# Reviewing mutations in a minibinder against a Txe/YoeB toxin

The surface covered on the Txe/YoeB family addiction module toxin from Porphyromonas comprised an N-terminal strand, part of a neighbouring strand, and helices bearing both hydrophobic and charged side chains.

Target sequence: MFQILFSQRAESDYDFITKNWSQASVRKVIKLLTEIEQDPRVGTGKPEQLKHYKDKEIWSRRIDKKNRLIYSIDNDEVLVILISMIGHYADK

Starting minibinder, 92 residues: MDYEKMVENLIRFGGANVEGDKLIIEDPDIDAVVEKRKDPDPTALIKFNVNGKELPILLTPSLIKEIAEVRSREEAFKILKNLRREAAKAAQ

Predicted structure:
Amino acid sequence: MFQILFSQRAESDYDFITKNWSQASVRKVIKLLTEIEQDPRVGTGKPEQLKHYKDKEIWSRRIDKKNRLIYSIDNDEVLVILISMIGHYADK
Amino acid sequence: MDYEKMVENLIRFGGANVEGDKLIIEDPDIDAVVEKRKDPDPTALIKFNVNGKELPILLTPSLIKEIAEVRSREEAFKILKNLRREAAKAAQ
Repeated sequence: MFQILFSQRAESDYDFITKNWSQASVRKVIKLLTEIEQDPRVGTGKPEQLKHYKDKEIWSRRIDKKNRLIYSIDNDEVLVILISMIGHYADK
Repeated sequence: MDYEKMVENLIRFGGANVEGDKLIIEDPDIDAVVEKRKDPDPTALIKFNVNGKELPILLTPSLIKEIAEVRSREEAFKILKNLRREAAKAAQ
């Protein structure tokens, strides 16, 4: 089971989402995070690997038309770091 | 509810004290603050203090349930120390 660590940007995004988005949209975000905890490569939101490094993978899941959940997988430590939740990954 | 049982177990077994709407764990092996996340579904953040740096881990419904099911200080500390260890590795 993976642990989910927030980057500063992801914590700020999550705060904004929980305060300003609909309850249904917030539940969808929480569902995506629960799926990532169990298996960060499988689940809803069309999981897509964006980059691969030696010990680190960058992945994306769709939240809605405008927003993507961007996260890294560190398999050596069974850890996911949330990078951002609002907008698209700009460094494509 | 699993959230309320988790709070009870953190106080009873995890060394937590209530300060307002937060749980403070001052034990040097844990050194964390637990903050409830806003509705609609119960989650929480546990923010470990590691060498002066605050590292927020998401307490998912699954983790909340694990903590709600502990029956001893030993079981509670096993979960909390593991979460701290993973957070600390990511901060290196």

None of these binders was made or assayed, and all structures and binding effects are predictions. Each round mutated the binder and was compared with the current lead, initially the starting design.

## Round 1: Asp39Gly

Binder loop residue Asp39 only grazed target Val26. Glycine ranked worse and gave no reliable pose. So slight a contact did not explain the result.

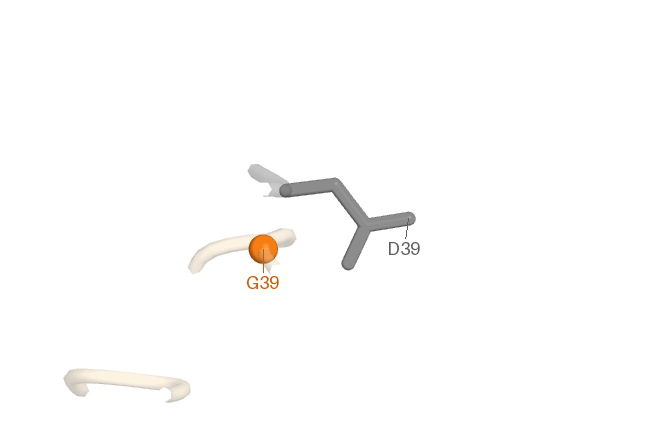
Asp39Gly laid onto the earlier pose, old side chain gray and new orange, with no target residue (blue elsewhere) close enough to draw. Here and below, any dashes link polar atoms that lie close in one sampled model; the text counts only contacts that most of the models share.

## Round 2: Leu45Ile + Leu83Lys

The binder's strand residue Leu45 rested against target Phe6, and its helical Leu83 against target Gln3. The pair ranked far worse, and the complex became uncertain. Altered branching or added charge may have spoiled the packing.

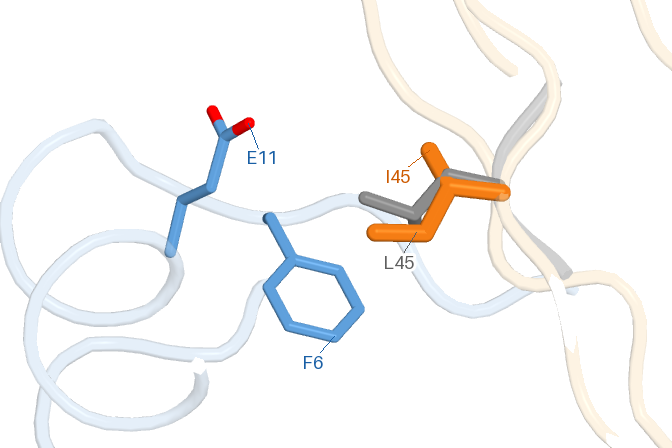
Leu45Ile on the earlier pose, with target Phe6 and Glu11.

## Round 3: Asp39His + Ala90Gly

Binder Asp39 brushed target Val26, while helical Ala90 met target Leu79. These mutations were expected to reduce affinity. No dependable pose emerged; glycine may have loosened the helix, but its effect was not isolated.

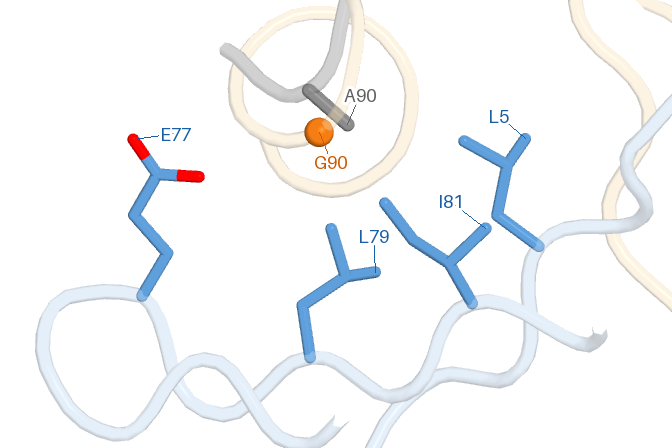
Ala90Gly on the earlier pose, with target Leu5, Glu77, Leu79 and Ile81.

## Round 4: Ile57Trp

On a binder strand, Ile57 packed against target Leu5. Tryptophan ranked far worse and could not be placed confidently. Its ring was perhaps too bulky for the junction between binder and target strands.

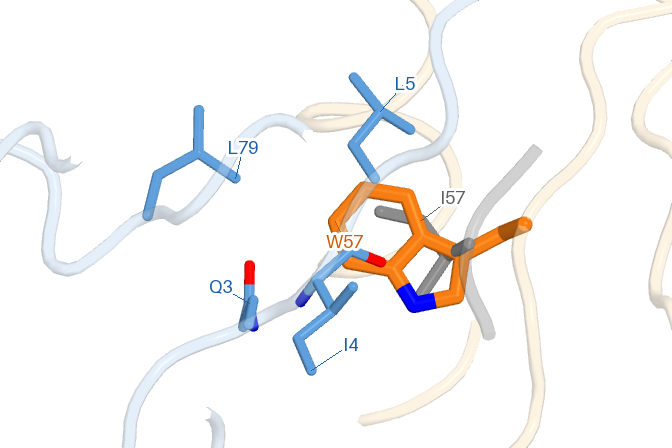
Ile57Trp with target Gln3, Ile4, Leu5 and Leu79.

## Round 5: Ile57Arg

Arginine replaced the same isoleucine beside target Leu5. A large loss of affinity was predicted, again without a settled pose. Both substitutions suggested a preference for a compact hydrophobic side chain.

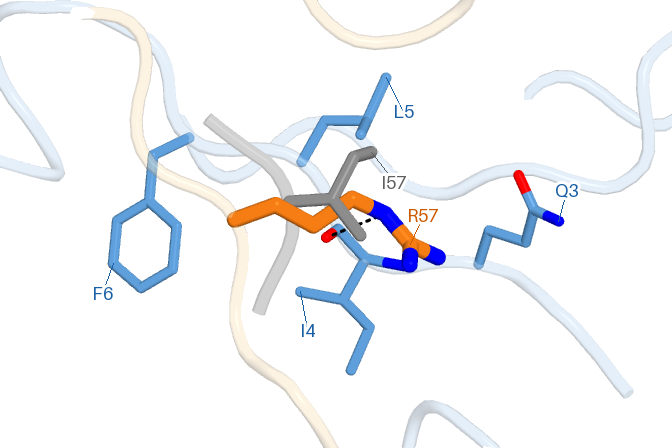
Ile57Arg with target Gln3, Ile4, Leu5 and Phe6.

## Round 6: Thr60Tyr + Leu63Arg

Binder loop residue Thr60 hydrogen-bonded to target Glu37, and helical Leu63 skimmed target Met1 and Glu37. The variant ranked far worse, with its placement unresolved. Either larger side chain could have crowded this region.

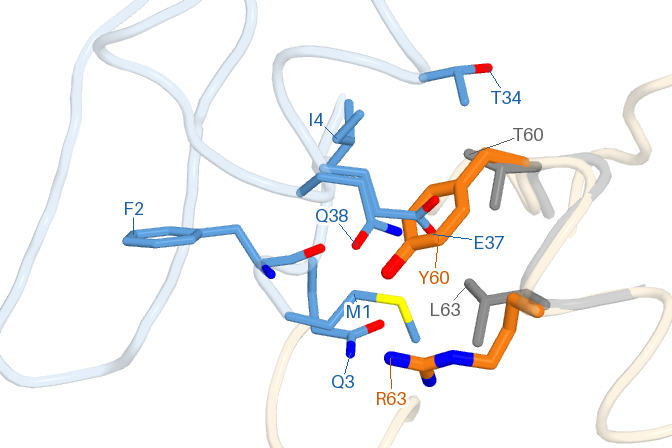
Thr60Tyr + Leu63Arg on the earlier pose, with target residues including Met1, Thr34 and Glu37.

## Round 7: Leu58Lys

Binder strand residue Leu58 shared a backbone hydrogen bond with target Ile4 and nestled among target Ile4, Phe6 and Leu33. Lysine was expected to reduce affinity sharply. No reliable pose remained, plausibly because burying a charge in this hydrophobic patch was costly.

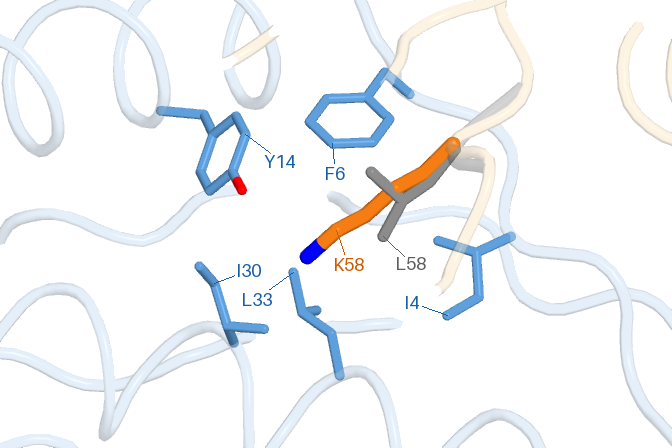
Leu58Lys on the earlier pose, with target Ile4, Phe6, Tyr14, Ile30 and Leu33.

## Round 8: Arg37Ile

From another binder strand, Arg37 lay against target Tyr14 and formed a salt bridge with target Asp15. Isoleucine ranked far worse and left the binding mode uncertain. A short, branched, nonpolar side chain probably suited this partly polar site poorly.

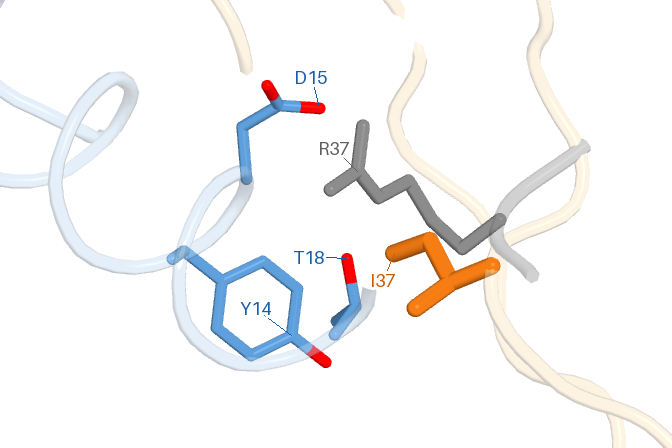
Arg37Ile with target Tyr14, Asp15 and Thr18.

## Round 9: Asp41Glu

Binder loop residue Asp41 leaned on target Arg27 and formed a salt bridge with it. Glutamate ranked far better and became the current lead. Glu41 packed against target Ile30 instead, while binder Ala90 lost contact with target Leu79. The extra methylene may have helped the loop settle on hydrophobic surface, although the contacts hardly explained so large a gain.

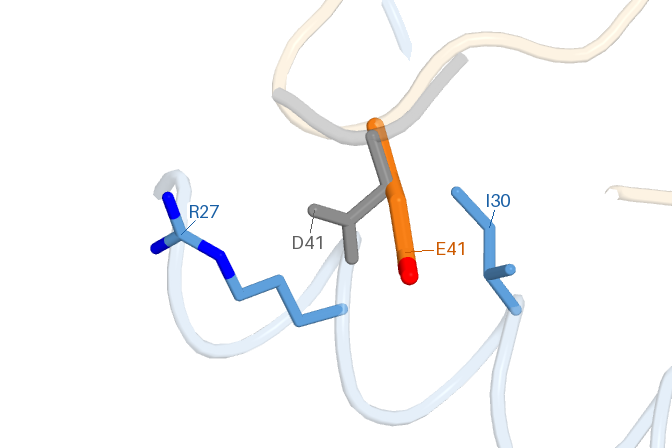
Asp41Glu with target Arg27 and Ile30.

## Round 10: Glu86Lys

On a binder helix, Glu86 touched target Gln3 and sat near the like-charged target Glu77. Lysine was expected to enhance affinity and was carried forward. It hydrogen-bonded to target Gln3 and the backbone of target Glu77 and Val78. These bonds and the relieved repulsion apparently outweighed the loss of a salt bridge between binder Lys89 and target Glu77.

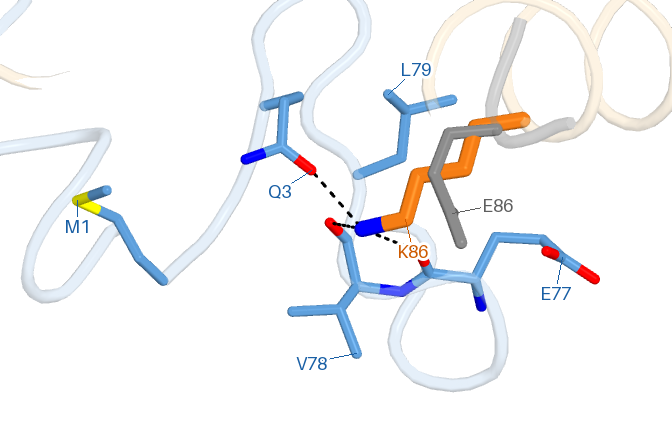
Glu86Lys with target Met1, Gln3, Glu77, Val78 and Leu79.

## Round 11: Ser62Glu

The binder's helical Ser62 hydrogen-bonded to target Glu37. With glutamate, the design ranked worse. The new side chain made only marginal contact there, and binder Leu58 lost its packing with target Tyr14. Swapping a hydrogen-bond donor for an acid beside another acid was the likely cost.

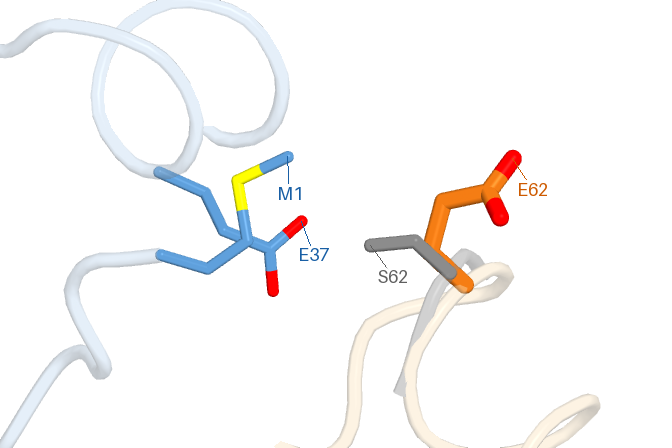
Ser62Glu with target Met1 and Glu37.

## Round 12: Asp39Leu + Thr60Lys

In the binder's loops, Asp39 lightly touched target Val26 and Thr60 hydrogen-bonded to target Glu37. Together, the mutations were expected to reduce affinity greatly.

Leu39 grazed target Val26 and Ile30, Lys60 hydrogen-bonded to target Gln3, and binder Lys60 and Lys89 both gained salt bridges to the target, at Glu37 and Glu77 respectively. However, binder Thr43 lost target Tyr14 and Ile30, and binder Leu58 also lost Tyr14. The new charge pairs seemingly could not offset this disturbance, which either mutation might have caused.

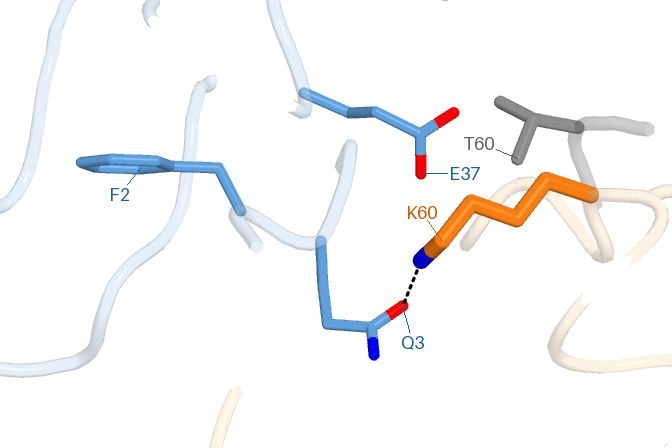
Thr60Lys with target Phe2, Gln3 and Glu37.

## Round 13: Asp39Gly + Glu41Pro

In the current lead, Asp39 and Glu41 made only glancing contact with target Val26 and Ile30, respectively. The pair ranked better, and both mutations were kept. Pro41 packed against Ile30, while Gly39 brushed both target residues. Glycine's freedom and proline's rigidity may together have shaped the loop to the target helix. Asp39Gly alone had ranked worse in the starting design, and proline was never tried alone, so neither could take sole credit.

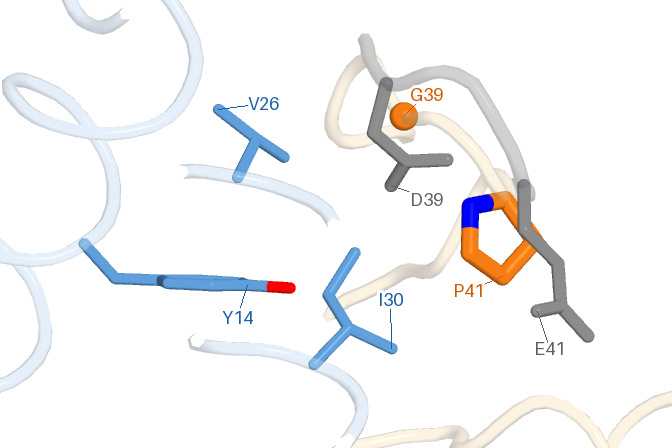
Asp39Gly + Glu41Pro with target Tyr14, Val26 and Ile30.

## Round 14: Pro41Trp + Lys86Gln

Binder Pro41 sat on target Ile30, and binder Lys86 bonded to target Gln3 and the backbone of target Glu77 and Val78. This combination ranked worse. Trp41 reached target Arg27 and Ile30, but Gln86 kept only the Glu77 backbone bond. Despite some gains elsewhere, binder Thr43 lost its bond to target Tyr14, and binder Pro61 left Ile30. Tryptophan's bulk, the missing lysine, or both could have been responsible.

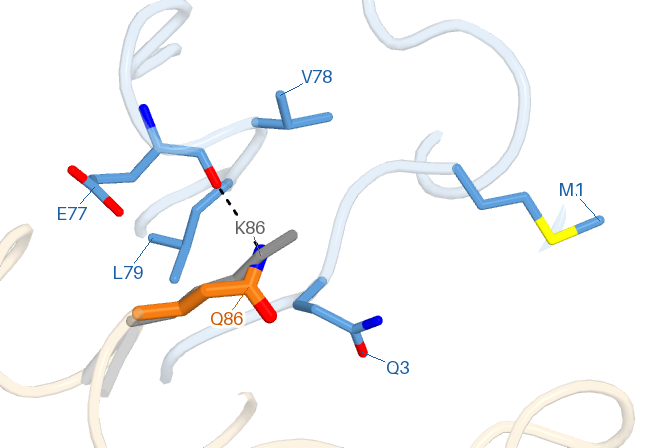
Lys86Gln with target Met1, Gln3, Glu77, Val78 and Leu79.

## Round 15: Leu58Met

Binder Leu58 contacted target Ile4, Phe6, Tyr14 and Leu33. Methionine left the ranking essentially unchanged and was not adopted. It preserved those contacts and the backbone bond, suggesting that a similarly sized hydrophobic residue could serve.

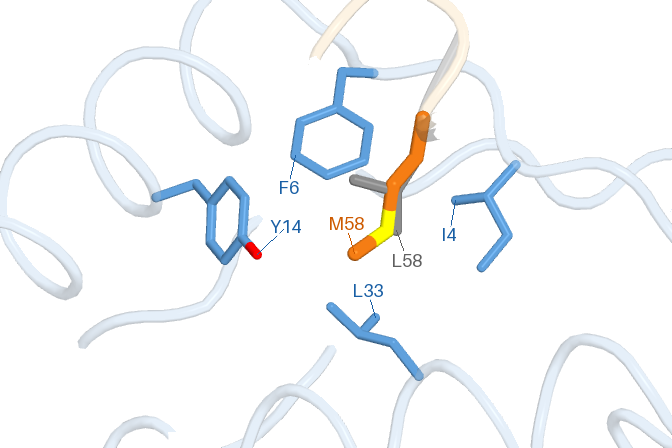
Leu58Met with target Ile4, Phe6, Tyr14 and Leu33.

## Round 16: Arg37Gln + Pro40Leu

Binder Arg37 engaged target Tyr14 and Asp15, while loop residue Pro40 lay against target Gln23 and Arg27. Predicted affinity was about the same, so the current lead stayed. Gln37 retained Tyr14 without the salt bridge, Leu40 made a backbone hydrogen bond to Gln23, and binder Lys38 gained contact with target Thr18 and Lys19. The bridge was perhaps dispensable, or else the new contacts compensated.

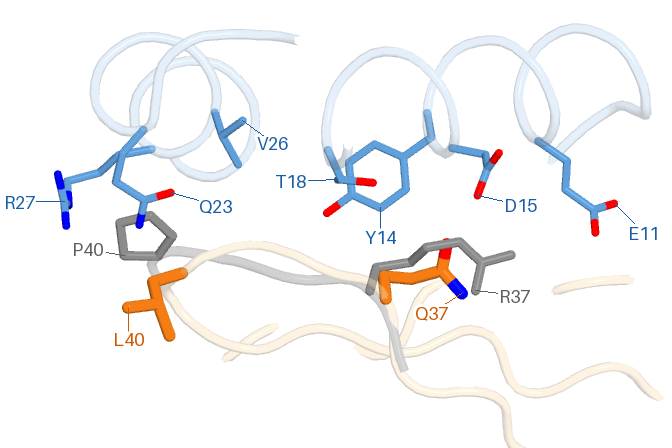
Arg37Gln + Pro40Leu with target residues including Tyr14, Asp15, Gln23 and Arg27.

## Round 17: Leu45Phe

Binder Leu45 packed against target Phe6 and Glu11. Phenylalanine ranked about level and was not carried forward. It additionally reached target Tyr14, and binder Arg37 gained a salt bridge to target Glu11, but binder Leu58 lost its packing with target Ile4. These changes may have cancelled out.

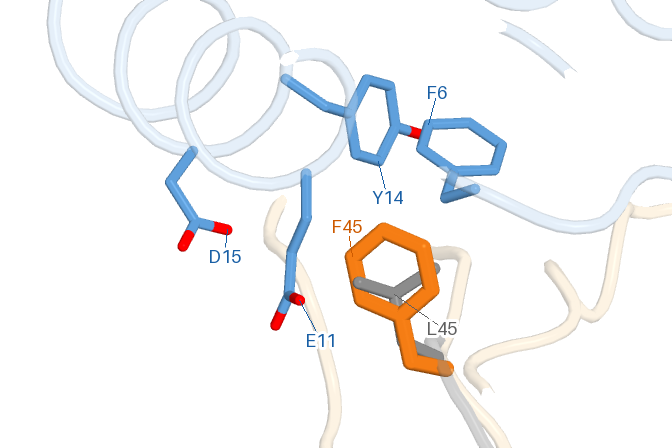
Leu45Phe with target Phe6, Glu11, Tyr14 and Asp15.

## The final design: Asp39Gly + Asp41Pro + Glu86Lys

The overall best design came from round 13. It ranked far better than the start and had a confidently predicted interface.

Final sequence: MDYEKMVENLIRFGGANVEGDKLIIEDPDIDAVVEKRKGPPPTALIKFNVNGKELPILLTPSLIKEIAEVRSREEAFKILKNLRRKAAKAAQ

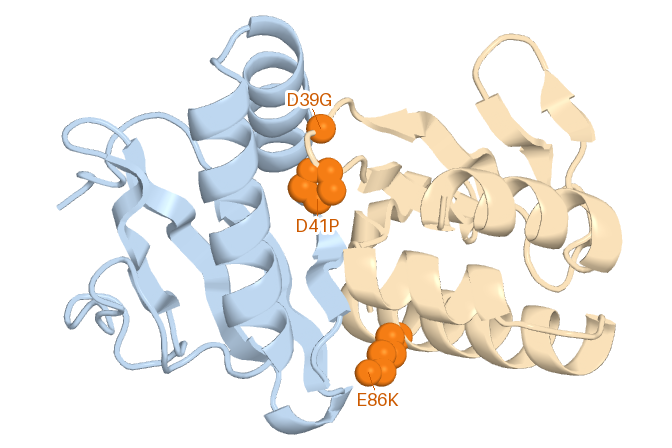
The whole final complex, target pale blue and binder pale orange, with side chains differing from the start as orange spheres.

## What this target wants from a binder

The predictions favored a binder strand at positions 56 to 58, paired with the backbone of target Ile4 and Phe6. Its preferred side chains were hydrophobic: isoleucine at 57 against target Leu5, and leucine or methionine at 58, supported by leucine or phenylalanine at binder position 45.

Around this core, they favored small hydroxyl-bearing residues at binder positions 60 and 62 facing target Glu37, and lysine at 86 near target Gln3 and Glu77. Along the target helices, the best arrangement had binder Gly39 with Pro41 beside target Ile30, and binder Thr43 and Arg37 against target Tyr14. Glutamine at binder position 37 was tolerated alongside Pro40Leu.

The predictions argued against bulk or charge at binder position 57, lysine at 58, isoleucine at 37 and glutamate at 62. Large residues at 60 also looked unfavorable, though they were tried only alongside other mutations.